Substitutions in a nanobody against an anti-sigma factor antagonist

How does one protein surface satisfy the backbone of a strand, a patch of hydrocarbon and a helix bearing both positive and negative charges? That was the problem posed by a site on an anti-sigma factor antagonist from Micrococcales. Every structure and binding change here came from a computer model's assessment of the interface, and none was measured.

The target sequence, possibly one domain of the protein: MGRLRPRGVERDHPGRALSWPQGPVHRRKADRPVNLTVTSGSAYAVIALEGRLTAPGVPRLRSAISELVDGGSNRVVIDLAGTEFVDSSGLGALIGGLKSARLAGGDLRIARVTEPVRRVLKLTNLDRVLREYDTVEAAFDER

The starting nanobody: DVQLQASGGGSVQAGGSLRLSCVASQNIASIESIGWYRQVPGSQRERVALIGKGFIIYAGSVEGRFTISRDNAKNSIYLQMNNLKPEDSAVYYCRAMRGDVYWGQGTQVTVSS

This is the structural model for those sequences.
């Protein structure tokens, strides 16, 4: 790949891999870490994800889960309504969080799973480990 | 060691607003997490709002009414508390984690009505 002489910010193109030099001047949407909204309650905590759950977002998701669990919020719901893509790093973060929550005597559950993410869970057999729920409220409402 | 000094407490009627401030003695950019806890006599301190690396946690009871923010240039965090309820009455503490946990002195918030 040759470097072009222009300022090095290329227009975003569908289907193109990220290329230099979108660095310090401009960030493409595909580079953004997933956005997290975290709410803790007495019964369970909710982490709502918006965007793609991929490697750039993994550290913040792991840290959010760790802070919740270490602070006594060991029942965690991951709300996936805003997520239509997850890669192997994202799946690893969910599994790591599940292990952390269970070691603390709780659980990690997923809710409002989109069809593309559900297919990934089935293909990887993680649907056997990460039980999905139709709503956030239902995740810890069952006996 | 991190020294934390909280201020901005006071008395207000229900529906009112208050803004708490907490100034850290050292660069807050190196802090793992920093935020606000509150305590009613006879109860444990509870997390109200906390800034971590790349995320914010709110207690469900304050979501939408309270906003935590950070000003790295002033080594400060703030808690904007809107639509206050009597249930929000408590001593509010600033808390930081950097290896160990550090607490500021409390500032009393009293919501009457």
């Amino acid at each position: 790949m040759g470097r072009l002489r222009p300022r090095g910010v290329e227009r975003d193109h569908p289907g193109r891999a990220l290329s230099w030099p979108q660095g310090p001047v401009h960030r493409r949407k595909a580079d953004r870490p997933v956005n997290l909204t975290v709410t803790s309650g007495s019964a369970y905590a909710v982490i709502a994800l918006e965007g793609r759950l991929t490697a750039p977002g993994v550290p913040r998701l792991r840290s959010a889960i760790s802070e919740l669990v270490d602070g006594g919020s060991n029942r965690v719901v991951i709300d996936l309504a805003g997520t239509e893509f997850v890669d192997s790093s994202g799946l690893g973060a969910l599994i790591g969080g599940l292990k952390s929550a269970r070691l603390a005597g709780g659980d990690l559950r997923i809710a409002r799973v989109t069809e593309p993410v559900r297919r990934v869970l089935k293909l990887t057999n993680l649907d056997r480990v990460l039980r999905e729920y139709d709503t956030v409220e239902a995740a810890f409402d069952e006996r | 060691d991190v020294q934390l000094q909280a201020s901005g407490g006071g008395s207000v009627q229900a529906g009112g607003s208050l803004r708490l401030s907490c100034v850290a003695s050292q660069n807050i950019a190196s802090i793992e997490s920093i935020g606000w806890y509150r305590q009613v006599p006879g109860s444990q301190r509870e997390r109200v709002a906390l800034i971590g690396k790349g995320f914010i946690i709110y207690a469900g009871s304050v979501e939408g009414r309270f906003t935590i923010s950070r000003d790295n240039a002033k080594n400060s965090i703030y808690l904007q508390m809107n639509n206050l309820k009597p249930e929000d009455s408590a001593v509010y503490y600033c808390r930081a984690m950097r290896g160990d946990v550090y607490w500021g002195q409390g500032t009393q918030v009293t919501v009457s009505s």

Numbering runs sequentially along each chain, following no antibody convention. At the start, binder Tyr58 and Gly60 paired through their backbones with the target strand carrying Val38 and Ser40, while binder Arg95 formed a salt bridge with Glu67 on the target helix. Each mutant was made from, and compared with, the best design so far, the template.

The first substitution was F55W in CDR2, where phenylalanine lay against target Ser63, Ala64 and Glu67. Predicted affinity fell. Tryptophan also reached target Leu36 and Arg60 and hydrogen-bonded to Ser63, but binder Glu63 lost its hydrogen bond to target Thr39. The larger ring may have carried a cost elsewhere.

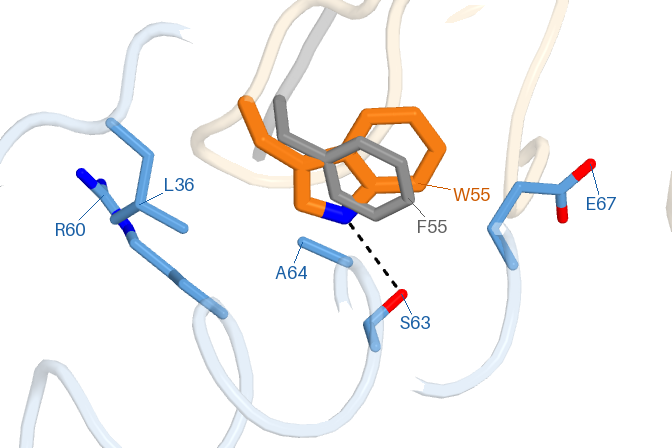
F55W is shown with target Leu36, Arg60, Ser63, Ala64 and Glu67, with the old side chain gray, the new one orange and target residues blue. Here and below, any dashes link polar atoms that lie close in one sampled model; the text follows the consensus of the predictions, so the two can differ.

The next mutant paired F55W with K53E, replacing a CDR2 lysine that grazed target Arg60. The pair was computed to be unfavorable. Glu53 likewise only grazed the arginine. Binder Ser33 and Arg47 gained hydrogen bonds while Ile57 lost contact with target Glu67, leaving no clear explanation.

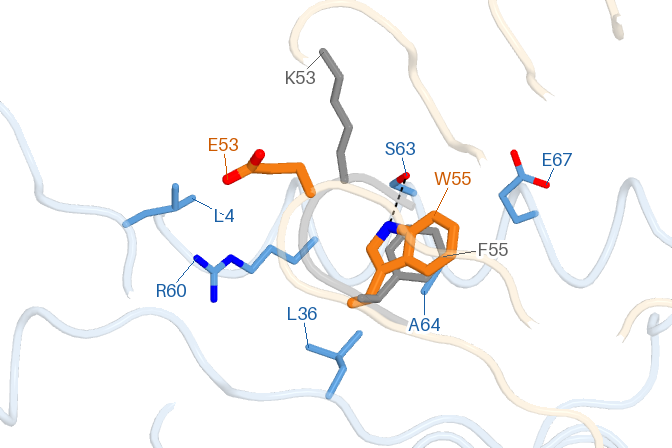
F55W and K53E are shown with target residues including Leu36, Arg60 and Glu67.

F55D and Y58D changed the ring lying on the target helix and the CDR2 tyrosine paired with target Val38 and Ser40. Predicted affinity fell sharply, and the model could not place the binder reliably. Trading two aromatic rings for carboxylates probably sacrificed packing and introduced charges that were costly to bury.

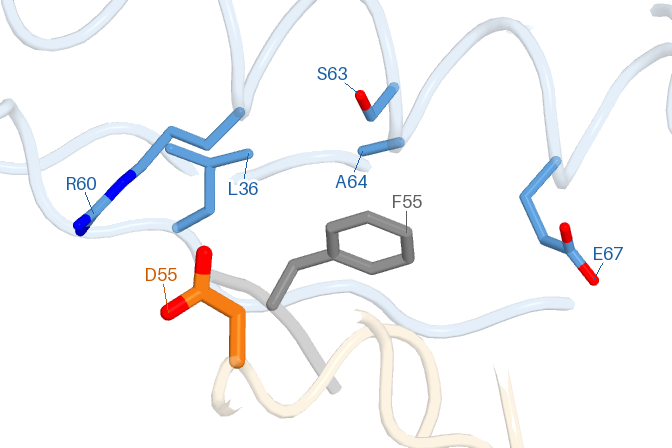
F55D is overlaid on the template's pose beside target Leu36, Arg60, Ser63, Ala64 and Glu67.

F55W then came with M97K, at a CDR3 methionine that had no lasting target contact. Predicted affinity rose, and this mutant became the template. Trp55 made the same contacts as before, and Lys97 brushed target Glu67 and Asp70. Since F55W alone had been unfavorable, the lysine made the difference, plausibly through attraction to those acids.

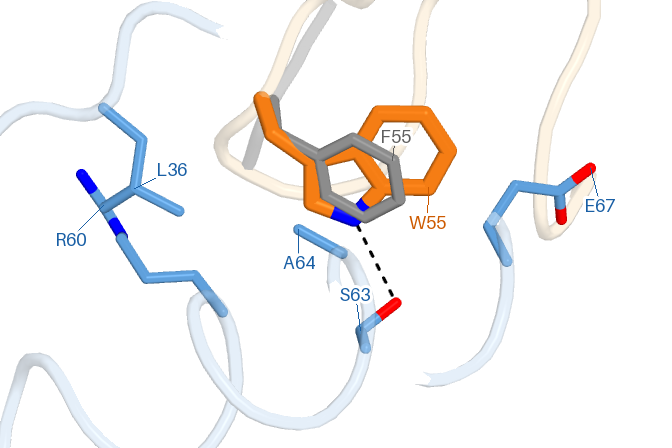
F55W is shown among target Leu36, Arg60, Ser63, Ala64 and Glu67.

I56K replaced a CDR2 isoleucine whose backbone hydrogen-bonded to target Val38. Predicted affinity was essentially unchanged, and the template stayed. Lys56 only skimmed Val38, a loss perhaps offset by a hydrogen bond from binder Ser33 to target Glu67 and a salt bridge from binder Lys97 to target Asp70.

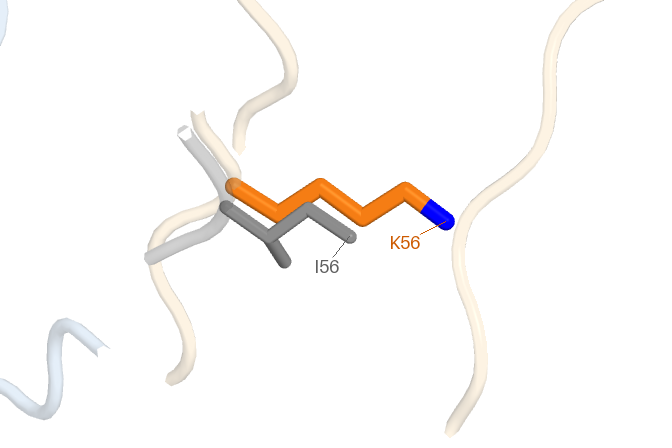
I56K is shown with no target residue near enough to draw.

I56V, I57V, Y58F and K97N came together. Binder Ile56 and Tyr58 had paired with the strand, Ile57 had rested on target Val38, Glu67 and Leu68, and Lys97 had lain near the helix acids. The set was computed to be strongly unfavorable. The binder shifted, and Val57 touched only target Val38, although Phe58 kept its backbone bonds and Asn97 hydrogen-bonded to target Glu67. Reduced packing and lost positive charge could both have contributed.

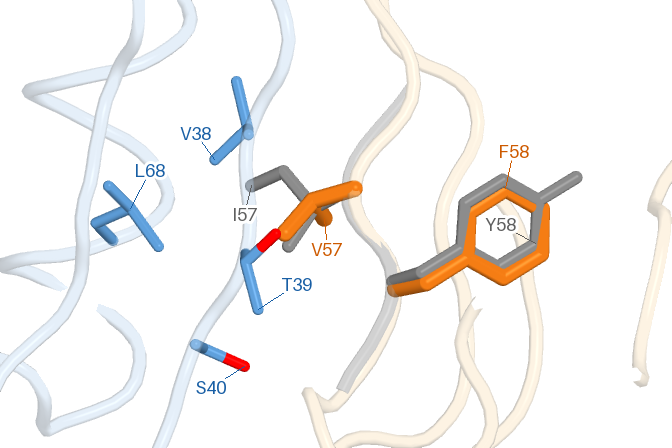
I57V and Y58F are shown with target Val38, Thr39, Ser40 and Leu68, with the old binder overlaid on the new pose.

In CDR1, S33E replaced a serine in light contact with target Glu67. Predicted affinity fell steeply. The new carboxylate sat close to that of Glu67, and their repulsion apparently outweighed a new salt bridge from binder Arg47 to the same glutamate.

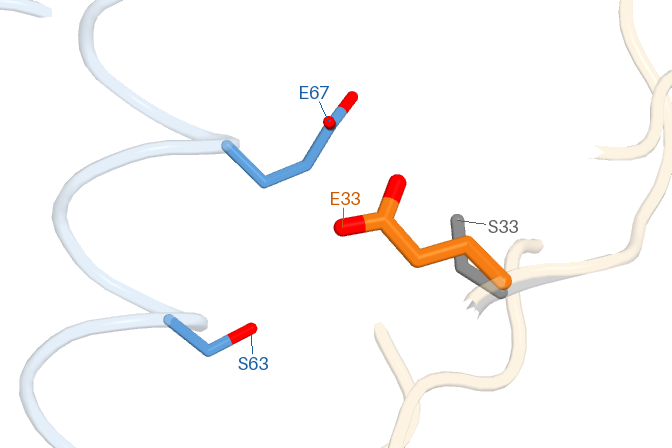
S33E is shown near target Ser63 and Glu67, with the old binder overlaid on the new pose.

L50N replaced a CDR2 leucine that pressed against target Glu67. It was computed to be favorable and entered the template. Asn50 made little contact, while Arg47 in the binder framework formed a salt bridge with Glu67. A neutral, polar neighbor may have made that charge pair easier to accommodate.

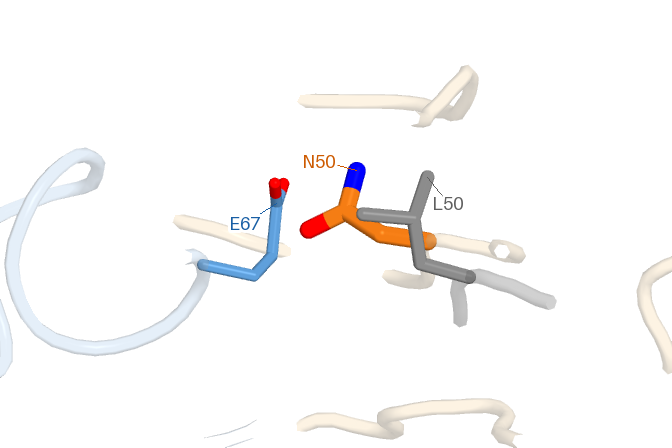
L50N is shown beside target Glu67.

Next came S33L, I57P, Y58T and A59T. In this template, binder Ser33 hydrogen-bonded to target Glu67, Ile57 and Tyr58 held their original contacts, and Ala59 brushed target Thr39 and Ser40. Predicted affinity fell a long way, with no dependable arrangement of the complex. Proline fits strands poorly and may have distorted the pairing, though its effect was not isolated.

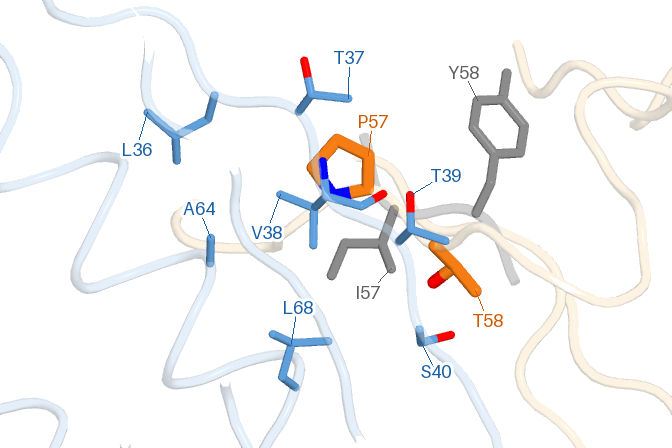
I57P and Y58T are overlaid on the template's pose beside target Leu36 through Ser40, Ala64 and Leu68.

Another mutant combined N50L, K53E, I56K and I57M. Binder Asn50, Lys53 and Ile56 had made only glancing contact with target Glu67, Arg60 and Val38, respectively, while Ile57 lay on target Val38, Glu67 and Leu68. Predicted affinity rose, and all four were carried forward. Leu50 again met target Glu67, Glu53 formed a salt bridge with target Arg60, and Met57 settled against target Val38, Ala64 and Leu68. The backbone of binder Lys56 bonded to target Leu36 and Val38, and that of binder Gly54 to Leu36. Longer strand pairing and the new charge pair probably outweighed the loss of binder Arg47's salt bridge and Glu63's hydrogen bond, but no single substitution could take the credit.

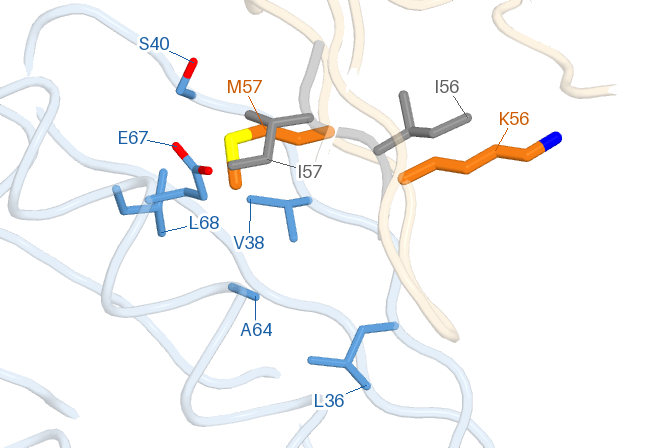
I57M and I56K are shown with target Leu36, Val38, Ser40, Ala64, Glu67 and Leu68.

L50D and E53A changed the leucine resting on target Glu67 and the glutamate paired with target Arg60. Together they were computed to be highly unfavorable. Asp50 put negative charge beside Glu67, Ala53 could not bridge to Arg60, and binder Ser33 lost its hold on Glu67. Either substitution could have been costly, and new salt bridges from binder Arg47 and Lys97 to Glu67 did not compensate.

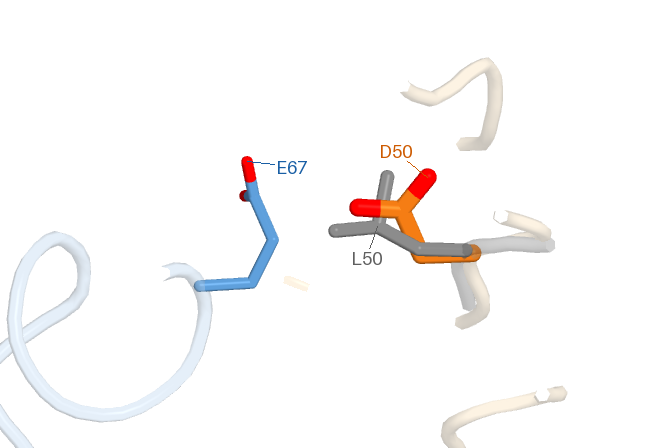
L50D is shown beside target Glu67.

K56F and R95K altered the lysine paired with target Leu36 and Val38 and the CDR3 arginine bridging to target Glu67. Predicted affinity fell. Both the backbone bonds and the salt bridge survived, and only binder Ser33's packing against Glu67 disappeared, so the contacts explained little.

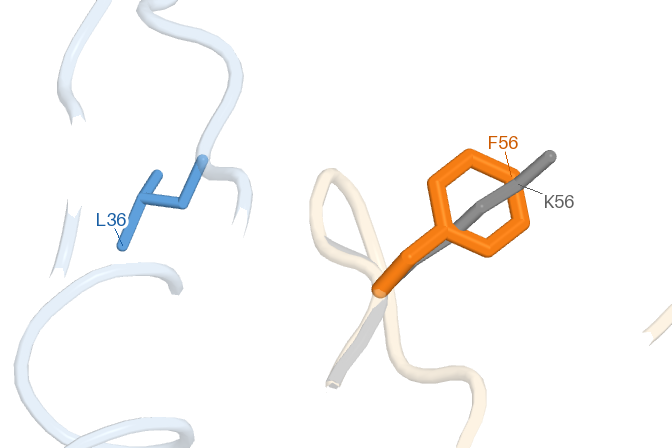
K56F is shown beside target Leu36.

E32N, W55I, K56W and R95Y followed. Binder Glu32 in CDR1 had grazed target Ser63, Trp55 had spanned strand and helix, Lys56 had paired with the strand, and Arg95 had bridged to target Glu67. The fall in predicted affinity was large. The binder moved, Asn32 and Tyr95 had no lasting contacts, and Ile55 reached only target Leu36. Trp56 kept its backbone bonds and added packing against target Asn35 and Thr37, so the likelier cause was the loss of helix contacts.

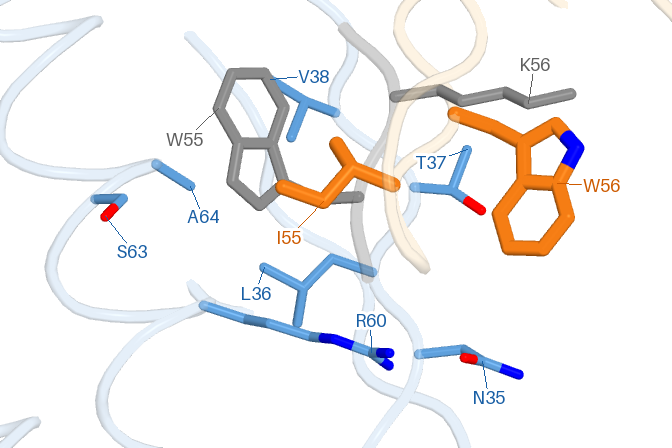
K56W and W55I are shown with target Asn35 through Val38, Arg60, Ser63 and Ala64.

I31L in CDR1 and R98K in CDR3 replaced residues without persistent target contacts. Predicted affinity held about level, and the template was kept. Neither new residue engaged the target, consistent with conservative changes outside the interface.

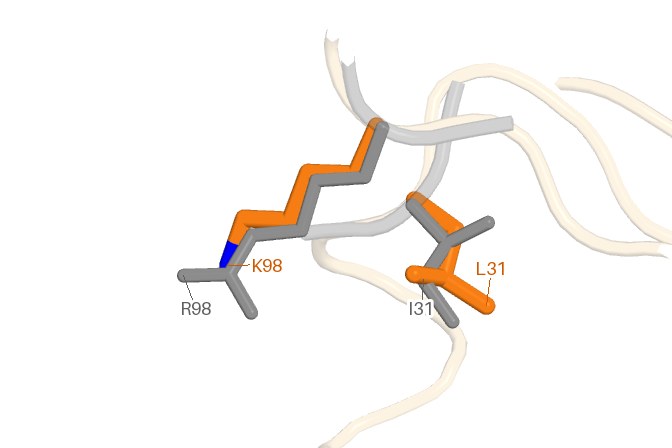
I31L and R98K are shown with no target residue near enough to draw.

W55I, K56D, M57Y and A59L changed the tryptophan and methionine lying across strand and helix, the strand-paired lysine, and the alanine near target Thr39 and Ser40. The combination was computed to be very unfavorable, and no trustworthy pose emerged. Lost aromatic surface or crowding at position 57 might have been responsible.

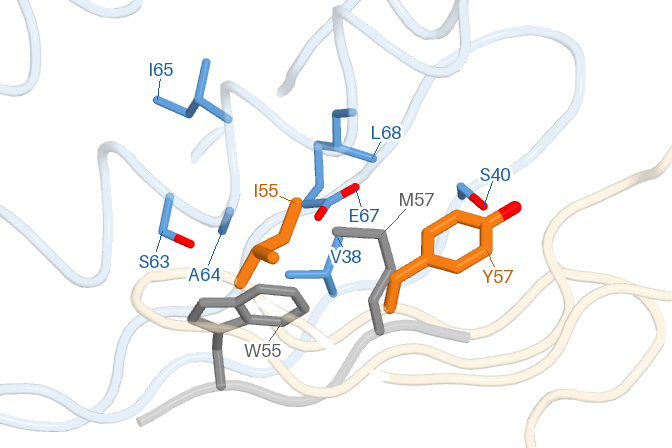
W55I and M57Y are overlaid on the template's pose near target residues including Val38, Ala64, Glu67 and Leu68.

The best design overall carried K53E, F55W, I56K, I57M and M97K, with leucine restored at position 50. Its interface was modelled with confidence, and its predicted affinity stood far above the start.

Its sequence: DVQLQASGGGSVQAGGSLRLSCVASQNIASIESIGWYRQVPGSQRERVALIGEGWKMYAGSVEGRFTISRDNAKNSIYLQMNNLKPEDSAVYYCRAKRGDVYWGQGTQVTVSS

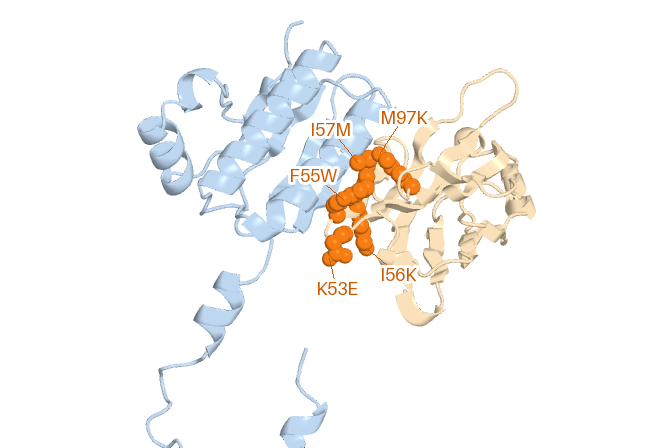
The whole complex is shown with the target pale blue, the binder pale orange and side chains that differ from the start as orange spheres.

The predictions favored a binder that held strand and helix together. Binder positions 54, 56, 58 and 60 supplied backbone bonds to target Leu36, Val38 and Ser40. A large aromatic at 55 and isoleucine or methionine at 57 supplied packing, although tryptophan at 55 came out ahead only in combination. Complementary charges completed the interface, with binder Glu53, Arg95 and Lys97 facing target Arg60, Glu67 and Asp70, respectively. Around target Glu67, the predictions preferred neutral binder residues, serine at 33 and leucine or asparagine at 50, with Arg47 nearby. They disfavored acids beside that glutamate, along with combinations that removed the ring at 55 or put proline into the pairing strand.